Researcher: The target is a polyketide cyclase/dehydrase/lipid transport protein from Kribbella.

Target sequence: MQQKVYCASAAGDVYRAVSTVLGRERFWAESAPESGGAISFVLADGRTDTSPLEEAVPDRRYQLRYFGRRLTFTFTPADPGTDLTVDFDDPADAPEFVSLLLRLKASVDFGVDLRNHDAARSTSYADS

Starting antibody Fv: VH: EVQLQQSGPELVKPGASVKISCKASGYTFTFHTINWMKQSPEKSLEWIGEIFALLDTITDNQKFKAKATLTVDKSSSTAYMQLKSLTSEDSAVYYCARSSPDYWGQGTSVTVSS VL: DIVLTQSPASLAVSLGQRATISCRASESVLAGSPVDLQWYQQKPGQPPKVLIYAASLHNSGVPARFSGSGSGTDFSLNIHPVEEDDIAMYFCQQYGEYPLTFGGGTKLEIK

Structure prediction before any mutation:
């Protein structure tokens, strides 16, 4: 299944927001360092995973096995901006990954963190 | 709001030890690393190490491994750095900071004098 | 260790002009991974504050007159137009490889 958003930011900037530890911490996870070919996620609700990085093509594609699920980001220049696409296998995961895309767009285009950061609200809230 | 409150200035003699505290608030303490930095009087910054309370892991700069010991108290959301065998070269401002770092404490001045 | 070399060490700029600070990394990063590079502002008596992360992305609340650019081993911070509030030390820092390392700093003054 594929979901797409438009980002006003250049493809390199969107790629670096996803592919760097500092970038991921701004929209995706409380902590997400990369080591040994994997990303160690700590989410706001306390879930953790060591998610293998499967492919990183600078400014174009970033693919990982996120909590056991294949997740592929594609960054296509739209002149101006970027068409940001995510591919994932299970359509039931679409609410999660659409939320992630919109958080990424808010972070790179507007410098805004849409997450609530409150562990007490993380289990029933879409913005955790 | 995220805040890191460090302990106050230390004036100590050569050979002594000090323990600097860094109390965190405004976020879930164990979900982020705490990093420690030394800023010398010449203003250069050096990374000492990082501690991750969730995983109980420490990553040290080899340069400081014999000088600094990093610990946490999860119940009080407080990180600690102990500096031992102090010399005049250890006189500096020491910072704790969250994550990569993104939020810094106010700094702790350590002055080693005879 | 990745050595970050900043230049110049000191810079005096007239109000309204452009200040450019350079940061060069001694080593390339792993293939396919960018250098995770931050820029800090440190005013006298204060801790450092993040301006730019991931080489070019603005931290929250940072004015548009600050911009970061660069890739590979060469990075820069631009301030245009320079304002009186910009008198500070500026540091680059990398998070691509342990140990984390900082540039030597650049002092910005108004002439």
């Amino acid at each position: 299944m594929q979901q797409k958003v438009y980002c006003a930011s250049a493809a390199g900037d969107v790629y670096r927001a996803v592919s760097t530890v500092l970038g991921r911490e701004r929209f995706w996870a409380e902590s997400a360092p990369e080591s040994g070919g994997a990303i160690s996620f700590v989410l706001a609700d306390g879930r953790t995973d060591t998610s293998p990085l499967e492919e990183a093509v600078p400014d174009r594609r970033y693919q990982l096995r996120y909590f056991g699920r294949r997740l592929t980001f594609t960054f296509t220049p739209a002149d101006p901006g970027t068409d940001l696409t995510v591919d994932f296998d299970d359509p039931a995961d679409a609410p999660e990954f659409v939320s992630l895309l919109l958080r990424l767009k808010a972070s790179v285009d507007f410098g805004v963190d849409l997450r609530n950061h409150d562990a007490a609200r993380s289990t029933s809230y879409a913005d955790s | 709001e995220v805040q890191l409150q460090q302990s106050g200035p230390e004036l100590v003699k050569p050979g002594a030890s000090v323990k600097i505290s860094c109390k965190a608030s405004g976020y879930t303490f164990t979900f982020h690393t705490i990093n420690w930095m030394k800023q010398s009087p010449e203003k250069s910054l050096e990374w000492i190490g990082e501690i991750f309370a969730l995983l109980d892991t420490i990553t040290d700069n080899q340069k400081f491994k014999a000088k600094a010991t990093l610990t946490v108290d999860k119940s009080s959301s407080t990180a600690y750095m102990q500096l031992k065998s102090l010399t005049s070269e250890d006189s500096a401002v020491y910072y704790c900071a969250r994550s990569s770092p993104d939020y810094w404490g106010q700094g702790t001045s350590v002055t080693v004098s005879s | 260790d990745i050595v970050l070399t900043q230049s110049p060490a000191s810079l005096a700029v007239s109000l309204g002009q452009r200040a450019t600070i350079s940061c060069r990394a001694s080593e390339s990063v792993l293939a396919g991974s960018p250098v995770d590079l931050q820029w800090y502002q440190q005013k006298p008596g204060q801790p450092p504050k993040v301006l730019i992360y991931a080489a070019s992305l603005h931290n929250s609340g940072v004015p548009a007159r600050f911009s970061g650019s660069g890739s590979g081993t060469d990075f820069s911070l631009n301030i245009h137009p320079v304002e009186e509030d910009d008198i500070a030390m500026y540091f680059c820092q990398q998070y691509g490889e342990y140990p984390l390392t900082f540039g030597g700093g650049t002092k910005l003054e108004i002439k």

Modeller: All structures and changes in binding here are computed predictions, unconfirmed by measurement.

Researcher: Numbering each chain sequentially, is heavy F52L, in CDR-H2, a stronger binder than the starting design?

Modeller: Yes, predicted stronger. The phenylalanine rests against target V42, which leucine only grazes, while heavy S100 gains a hydrogen bond to target E25. The smaller side chain may let the loops settle more comfortably. This becomes the working design.

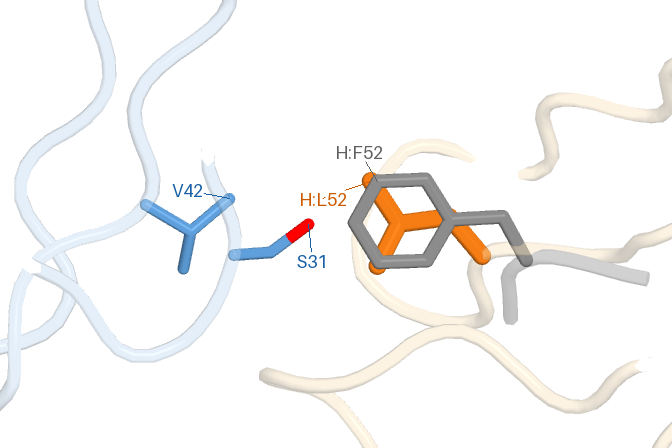
Heavy F52L near target S31 and V42, with the old side chain gray, the new one orange and target residues blue. In every panel, a dashed line is a polar contact in that particular model; the discussion ignores those that don't recur across predictions.

Researcher: What's the binding outcome of heavy S100T, in CDR-H3?

Modeller: A large predicted reduction. Serine touches target L22 and hydrogen-bonds to E25, but with threonine the complex cannot be placed reliably. The hydroxyl survives, so the added methyl may be too much for this spot. Serine stays.

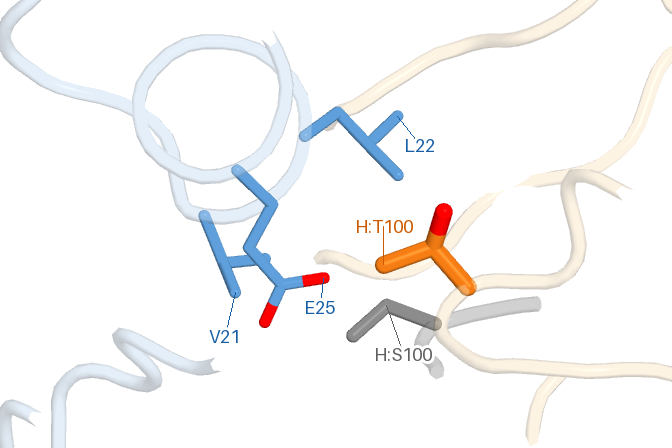
Heavy S100T with target V21, L22 and E25.

Researcher: Would heavy T28I with light Y98P change binding relative to the working design?

Modeller: No, the prediction is essentially the same. In CDR-H1, isoleucine turns a glancing contact with target A119 into proper packing. In CDR-L3, proline gives up the tyrosine's contact with target S35. The effects may cancel, or both may be minor. Neither replacement is kept.

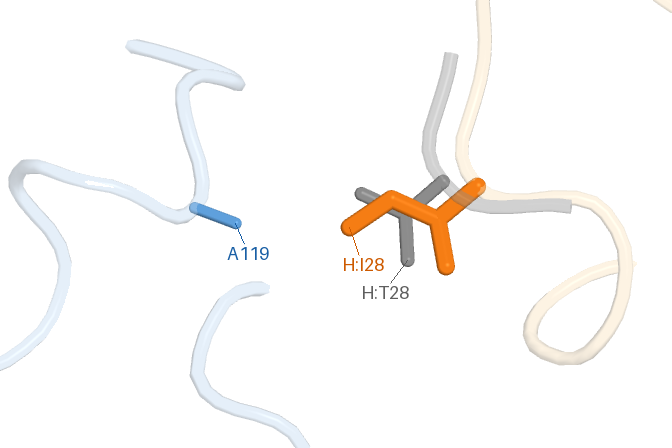
Heavy T28I with target A119.

Researcher: Is the candidate with heavy T33Q and light Y98E predicted to be the better binder?

Modeller: Yes, predicted better. In CDR-H1, threonine hardly reaches target S31, whereas the longer glutamine hydrogen-bonds to it. Light E98 loses the contact with target S35 and finds no lasting partner. The new bond is a plausible cause, but the replacements come as a pair, and both enter the working design.

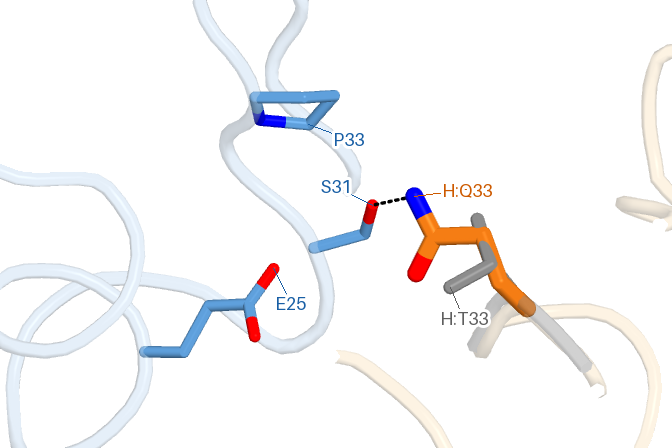
Heavy T33Q with target E25, S31 and P33.

Researcher: Tighter or looser binding after heavy F31W, in CDR-H1?

Modeller: Much looser, as modelled. Phenylalanine lies against target E30, V42, A44 and G46, and tryptophan yields no dependable arrangement of the complex. Its fused rings are probably too broad for a patch that suits a single ring. It is dropped.

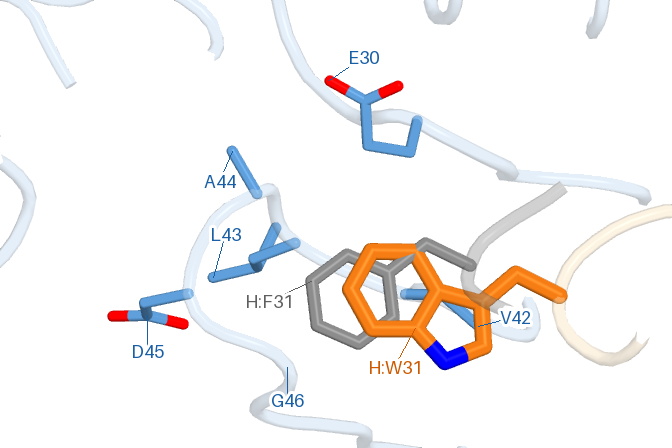
Heavy F31W with target E30 and V42 through G46.

Researcher: Do heavy Q33H and light L57R together make a stronger binder than the working design?

Modeller: No, predicted weaker. Histidine keeps the bond to target S31 and adds contact with P33. In CDR-L2, arginine leaves the leucine's place against target D13 and A17 to hydrogen-bond with the backbone of S107 and V108. Heavy S100 also loses target L22, and light Y53 loses G23. The new contacts apparently fail to repay the lost packing, though neither replacement can be blamed alone. Both are discarded.

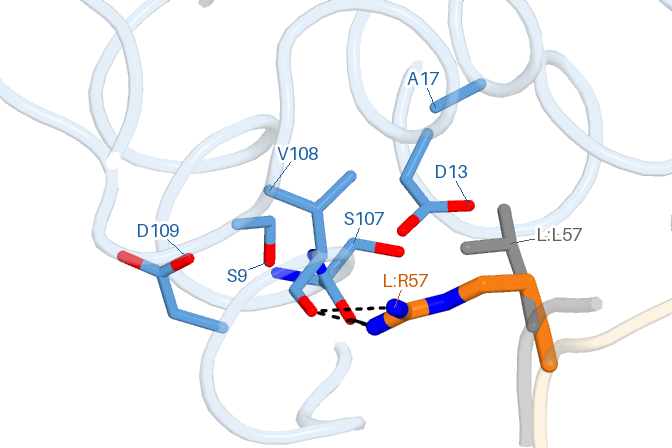
Light L57R with target D13, A17, S107 and V108.

Researcher: What happens to binding with light Y53R, in the framework?

Modeller: A large predicted reduction. Tyrosine covers the helical target residues L22, G23 and R26. Arginine instead forms a salt bridge with E25, and the antibody shifts. Heavy S100 loses its contact with L22, and light D36 and N59 lose hydrogen bonds to the L22 backbone and R26. A charge pair seems a poor substitute for a ring that seats the interface, so tyrosine stays.

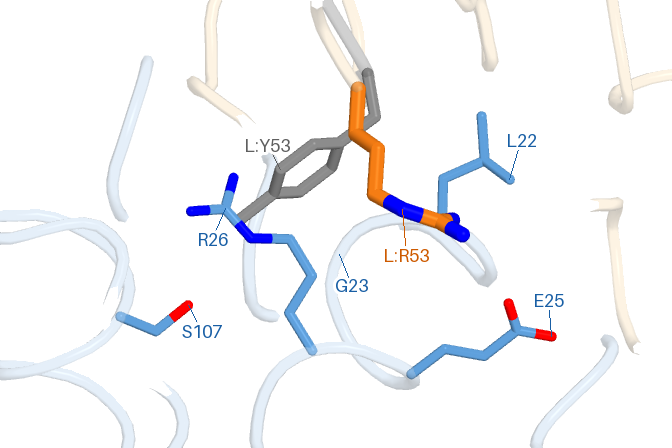
Light Y53R with target L22, G23, E25 and R26.

Researcher: Would light Q38W, in CDR-L1, leave the antibody binding any differently?

Modeller: Yes, more weakly in the prediction. Both side chains touch target L22, and light L57 gains contact with R16. However, light D36 loses its hydrogen bonds to the backbone of target V21 and L22, and light Y53 loses G23. The bulky ring probably displaces its neighbours. Glutamine is retained.

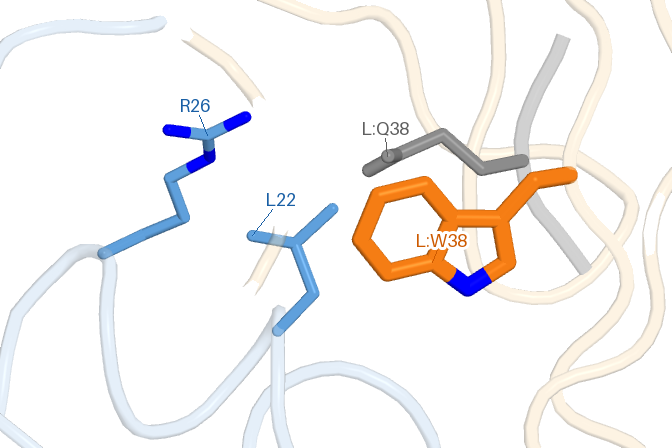
Light Q38W with target L22 and R26.

Researcher: Is light A54V, in CDR-L2, predicted to be the better binder?

Modeller: No, predicted worse. Valine preserves the backbone hydrogen bond to target R16 and adds packing against R16, T20 and L22. Yet light D36 loses its bond to the V21 backbone, and light L57 comes off A17. Extra contact here seems to wedge the surrounding surfaces apart, so alanine stays.

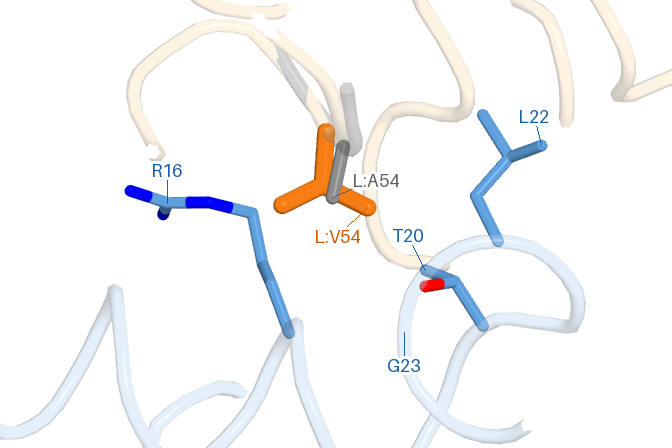
Light A54V with target R16, T20, L22 and G23.

Researcher: Tighter or looser after light Y95V, in CDR-L3?

Modeller: Tighter, by prediction. Valine keeps the tyrosine's contact with target V21. Heavy S100 now reaches V21 too, heavy D102 reaches L22 and light P34 reaches P58, although light D36 loses a bond to the L22 backbone. Removing the rigid ring may let nearby loops close in. Valine joins the working design.

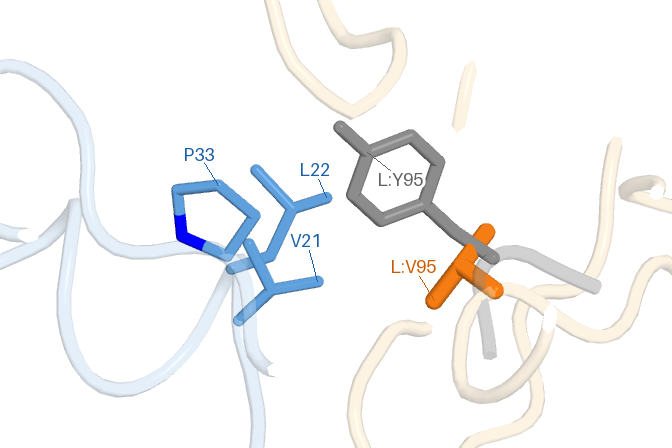
Light Y95V with target V21, L22 and P33.

Researcher: Does light Q38W combined with light S56E bind more strongly than the working design?

Modeller: No, it is predicted to be far weaker. In CDR-L2, serine hydrogen-bonds to target D13 and R16, while glutamate only brushes R16 and may be repelled by D13. Position 38 trades target L22 for V21, and the antibody shifts. Despite new contacts with target S31 and E34, heavy H32 and Q33 lose their side-chain bonds to E30 and S31. Q38W is already unfavorable alone, so glutamate's share is uncertain. Neither is kept.

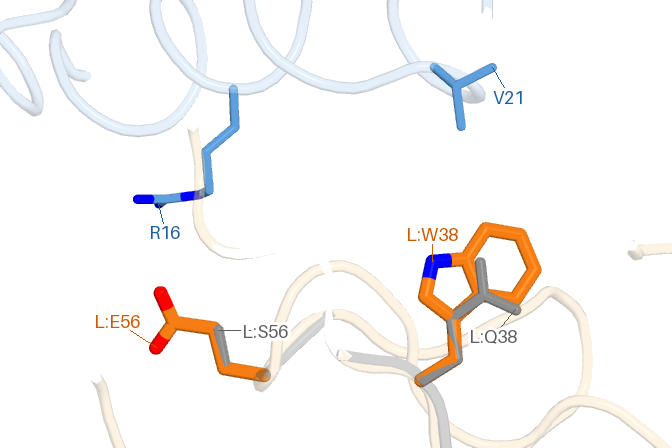
Light S56E and Q38W with target R16 and V21, the old binder laid onto the new pose.

Researcher: What's the outcome of heavy S100V, light L30K and light A54Y together?

Modeller: A large predicted reduction, with no trustworthy placement of the antibody. Valine lacks the hydroxyl that heavy S100 offers target E25, and tyrosine needs far more room than light A54 occupies against R16 and T20. Light L30, in CDR-L1, only skims target E34 to begin with. Earlier candidates make positions 100 and 54 the likelier culprits, but this one cannot separate them. All are dropped.

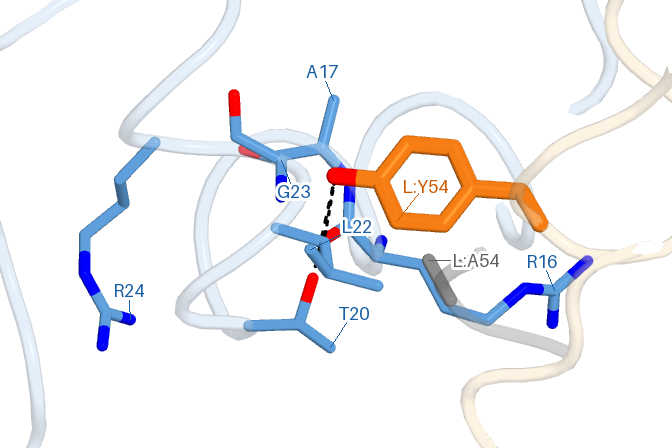
Light A54Y with target R16, T20 and L22.

Researcher: Would light N59Y, in CDR-L2, make the antibody bind any differently?

Modeller: No, essentially no differently as modelled. Asparagine's hydrogen bond to target R26 gives way to ring packing against L22 and R26, and light S60 picks up a bond to R26. Heavy D102 loses contact with L22 but escapes the like charge of E25. It looks like an even exchange, and asparagine stays.

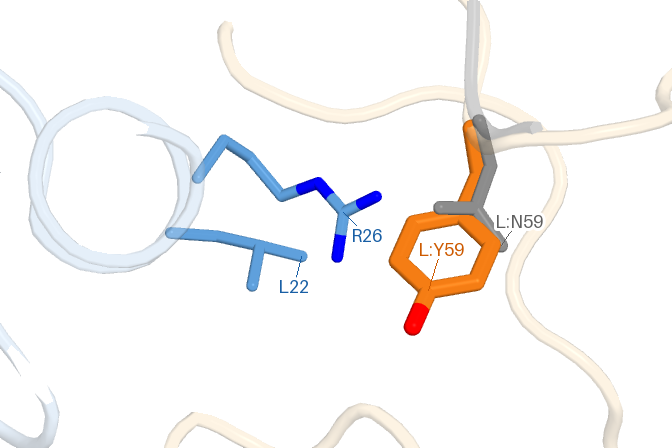
Light N59Y with target L22 and R26.

Researcher: Is heavy S99I, in CDR-H3, predicted to be the better binder?

Modeller: Yes, predicted better. Serine grazes target E25 and isoleucine grazes L22, so direct contact explains little. Light V95 gains L22, heavy S100 loses V21, and heavy D102 moves away from both L22 and E25. Easing that acid-to-acid repulsion may help, though it also eases with N59Y for no net gain. Isoleucine is carried forward.

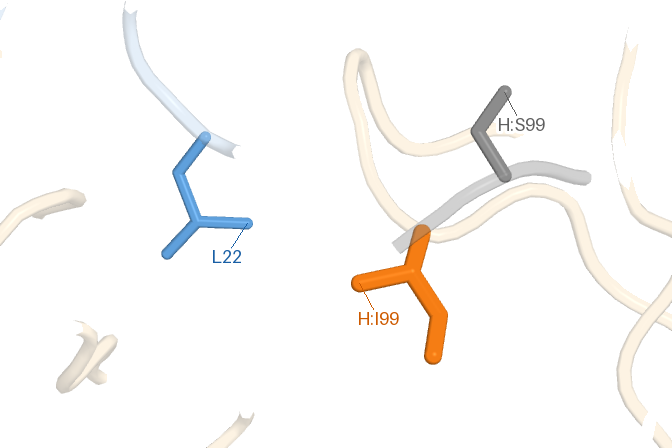
Heavy S99I with target L22, the old binder laid onto the new pose.

Researcher: Tighter or looser after heavy S100Y?

Modeller: Much looser, in the prediction. Serine nestles against target L22 and E25, hydrogen-bonding to the backbone of the first and the side chain of the second. Tyrosine lies along E25 and R26 and bonds to D113 instead. As with threonine, the site seems to need a very small side chain, with its hydroxyl close to the loop. Serine stays.

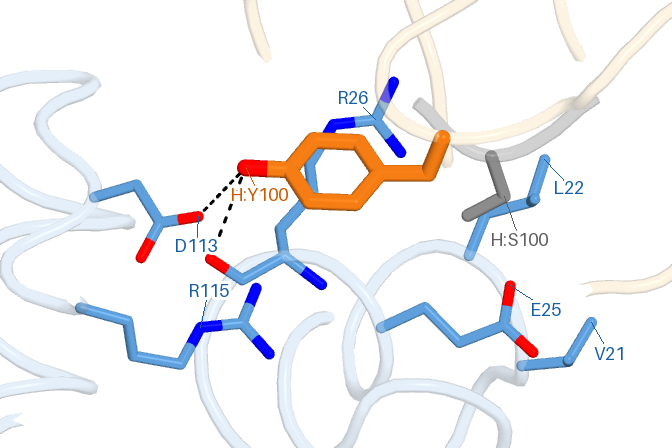
Heavy S100Y with target L22, E25, R26 and D113.

Researcher: Is light A54E a stronger binder than the working design?

Modeller: No, predicted far weaker. Alanine sits against target T20 with its backbone bonded to R16, while glutamate leaves the binding arrangement unresolved. Pairing with R16 might seem attractive, but valine and glutamate together suggest too little room, and a confined charge would add to the cost. Alanine is retained.

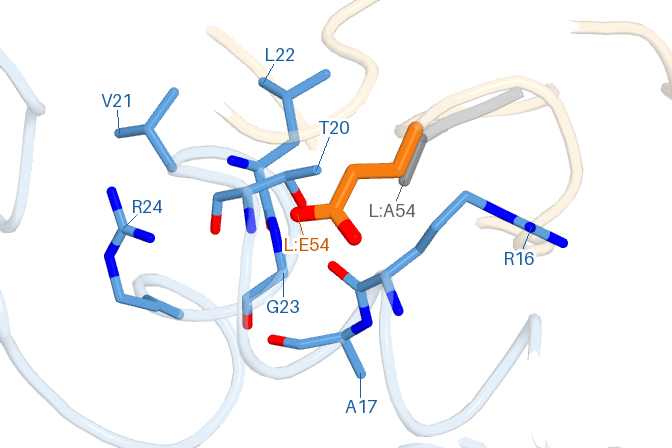
Light A54E with target R16, T20 and L22, the variant laid onto the earlier design's pose.

Researcher: What's the binding outcome of heavy F31Y, heavy H32K and light V95R together?

Modeller: A predicted improvement. Tyrosine keeps the phenylalanine's packing, and the residue adds hydrogen bonds to the target G46 backbone and, through its own backbone, to S31. Next to it in CDR-H1, lysine keeps the bond to the target E30 backbone and turns histidine's side-chain hydrogen bond into a salt bridge. Light R95 touches target V21 as well as L22, presumably through its long, flexible hydrocarbon stem.

Heavy Q33 also switches from target S31 to E25, heavy L52 and L55 gain P33 and V42, and heavy S100 loses its packing against L22. No replacement can be credited alone, and all are kept.

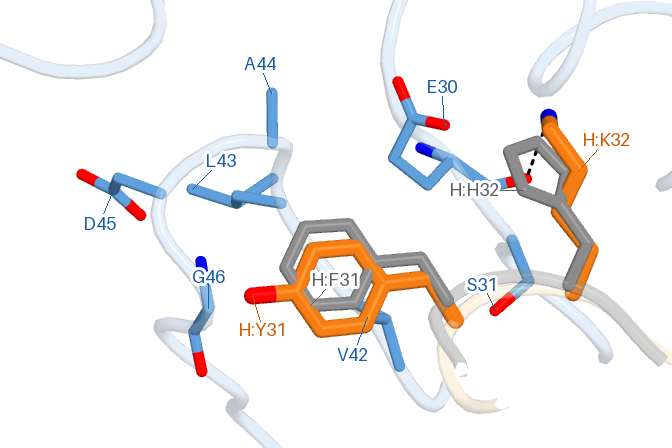
Heavy F31Y and H32K with target E30, S31, V42, A44 and G46.

Researcher: Which design comes out best overall?

Modeller: That last candidate, predicted to bind far better than the start, with a confidently modelled interface. It carries heavy F31Y, H32K, T33Q, F52L and S99I, plus light Y95R and Y98E.

Final sequence: VH: EVQLQQSGPELVKPGASVKISCKASGYTFTYKQINWMKQSPEKSLEWIGEILALLDTITDNQKFKAKATLTVDKSSSTAYMQLKSLTSEDSAVYYCARISPDYWGQGTSVTVSS VL: DIVLTQSPASLAVSLGQRATISCRASESVLAGSPVDLQWYQQKPGQPPKVLIYAASLHNSGVPARFSGSGSGTDFSLNIHPVEEDDIAMYFCQQRGEEPLTFGGGTKLEIK

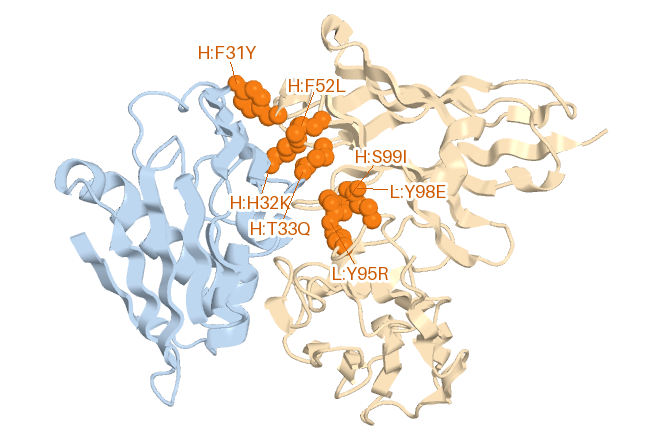
The whole final complex, with the target pale blue, the binder pale orange and side chains that differ from the start as orange spheres.

Researcher: So what does this target want from a binder?

Modeller: The predictions favor a close fit around target L22 and its helical neighbours. That means an aromatic ring at light 53, glutamine at light 38, isoleucine at heavy 99, and valine or arginine over tyrosine at light 95. Light 54 does best as alanine, and heavy 100 as serine bonding to target E25. Light S56 and L57 supply a small hydroxyl and nonpolar packing along target D13, R16 and A17.

On the other side, the favored combination has a single aromatic ring at heavy 31 against target V42, A44 and G46, a positive charge at heavy 32 facing E30, glutamine at heavy 33 and leucine at heavy 52.

The predictions argue against enlarging light 54 or heavy 100, putting tryptophan at heavy 31 or light 38, and trading the light 53 ring for a salt bridge. A new contact tends not to pay when it dislodges the neighbouring ones.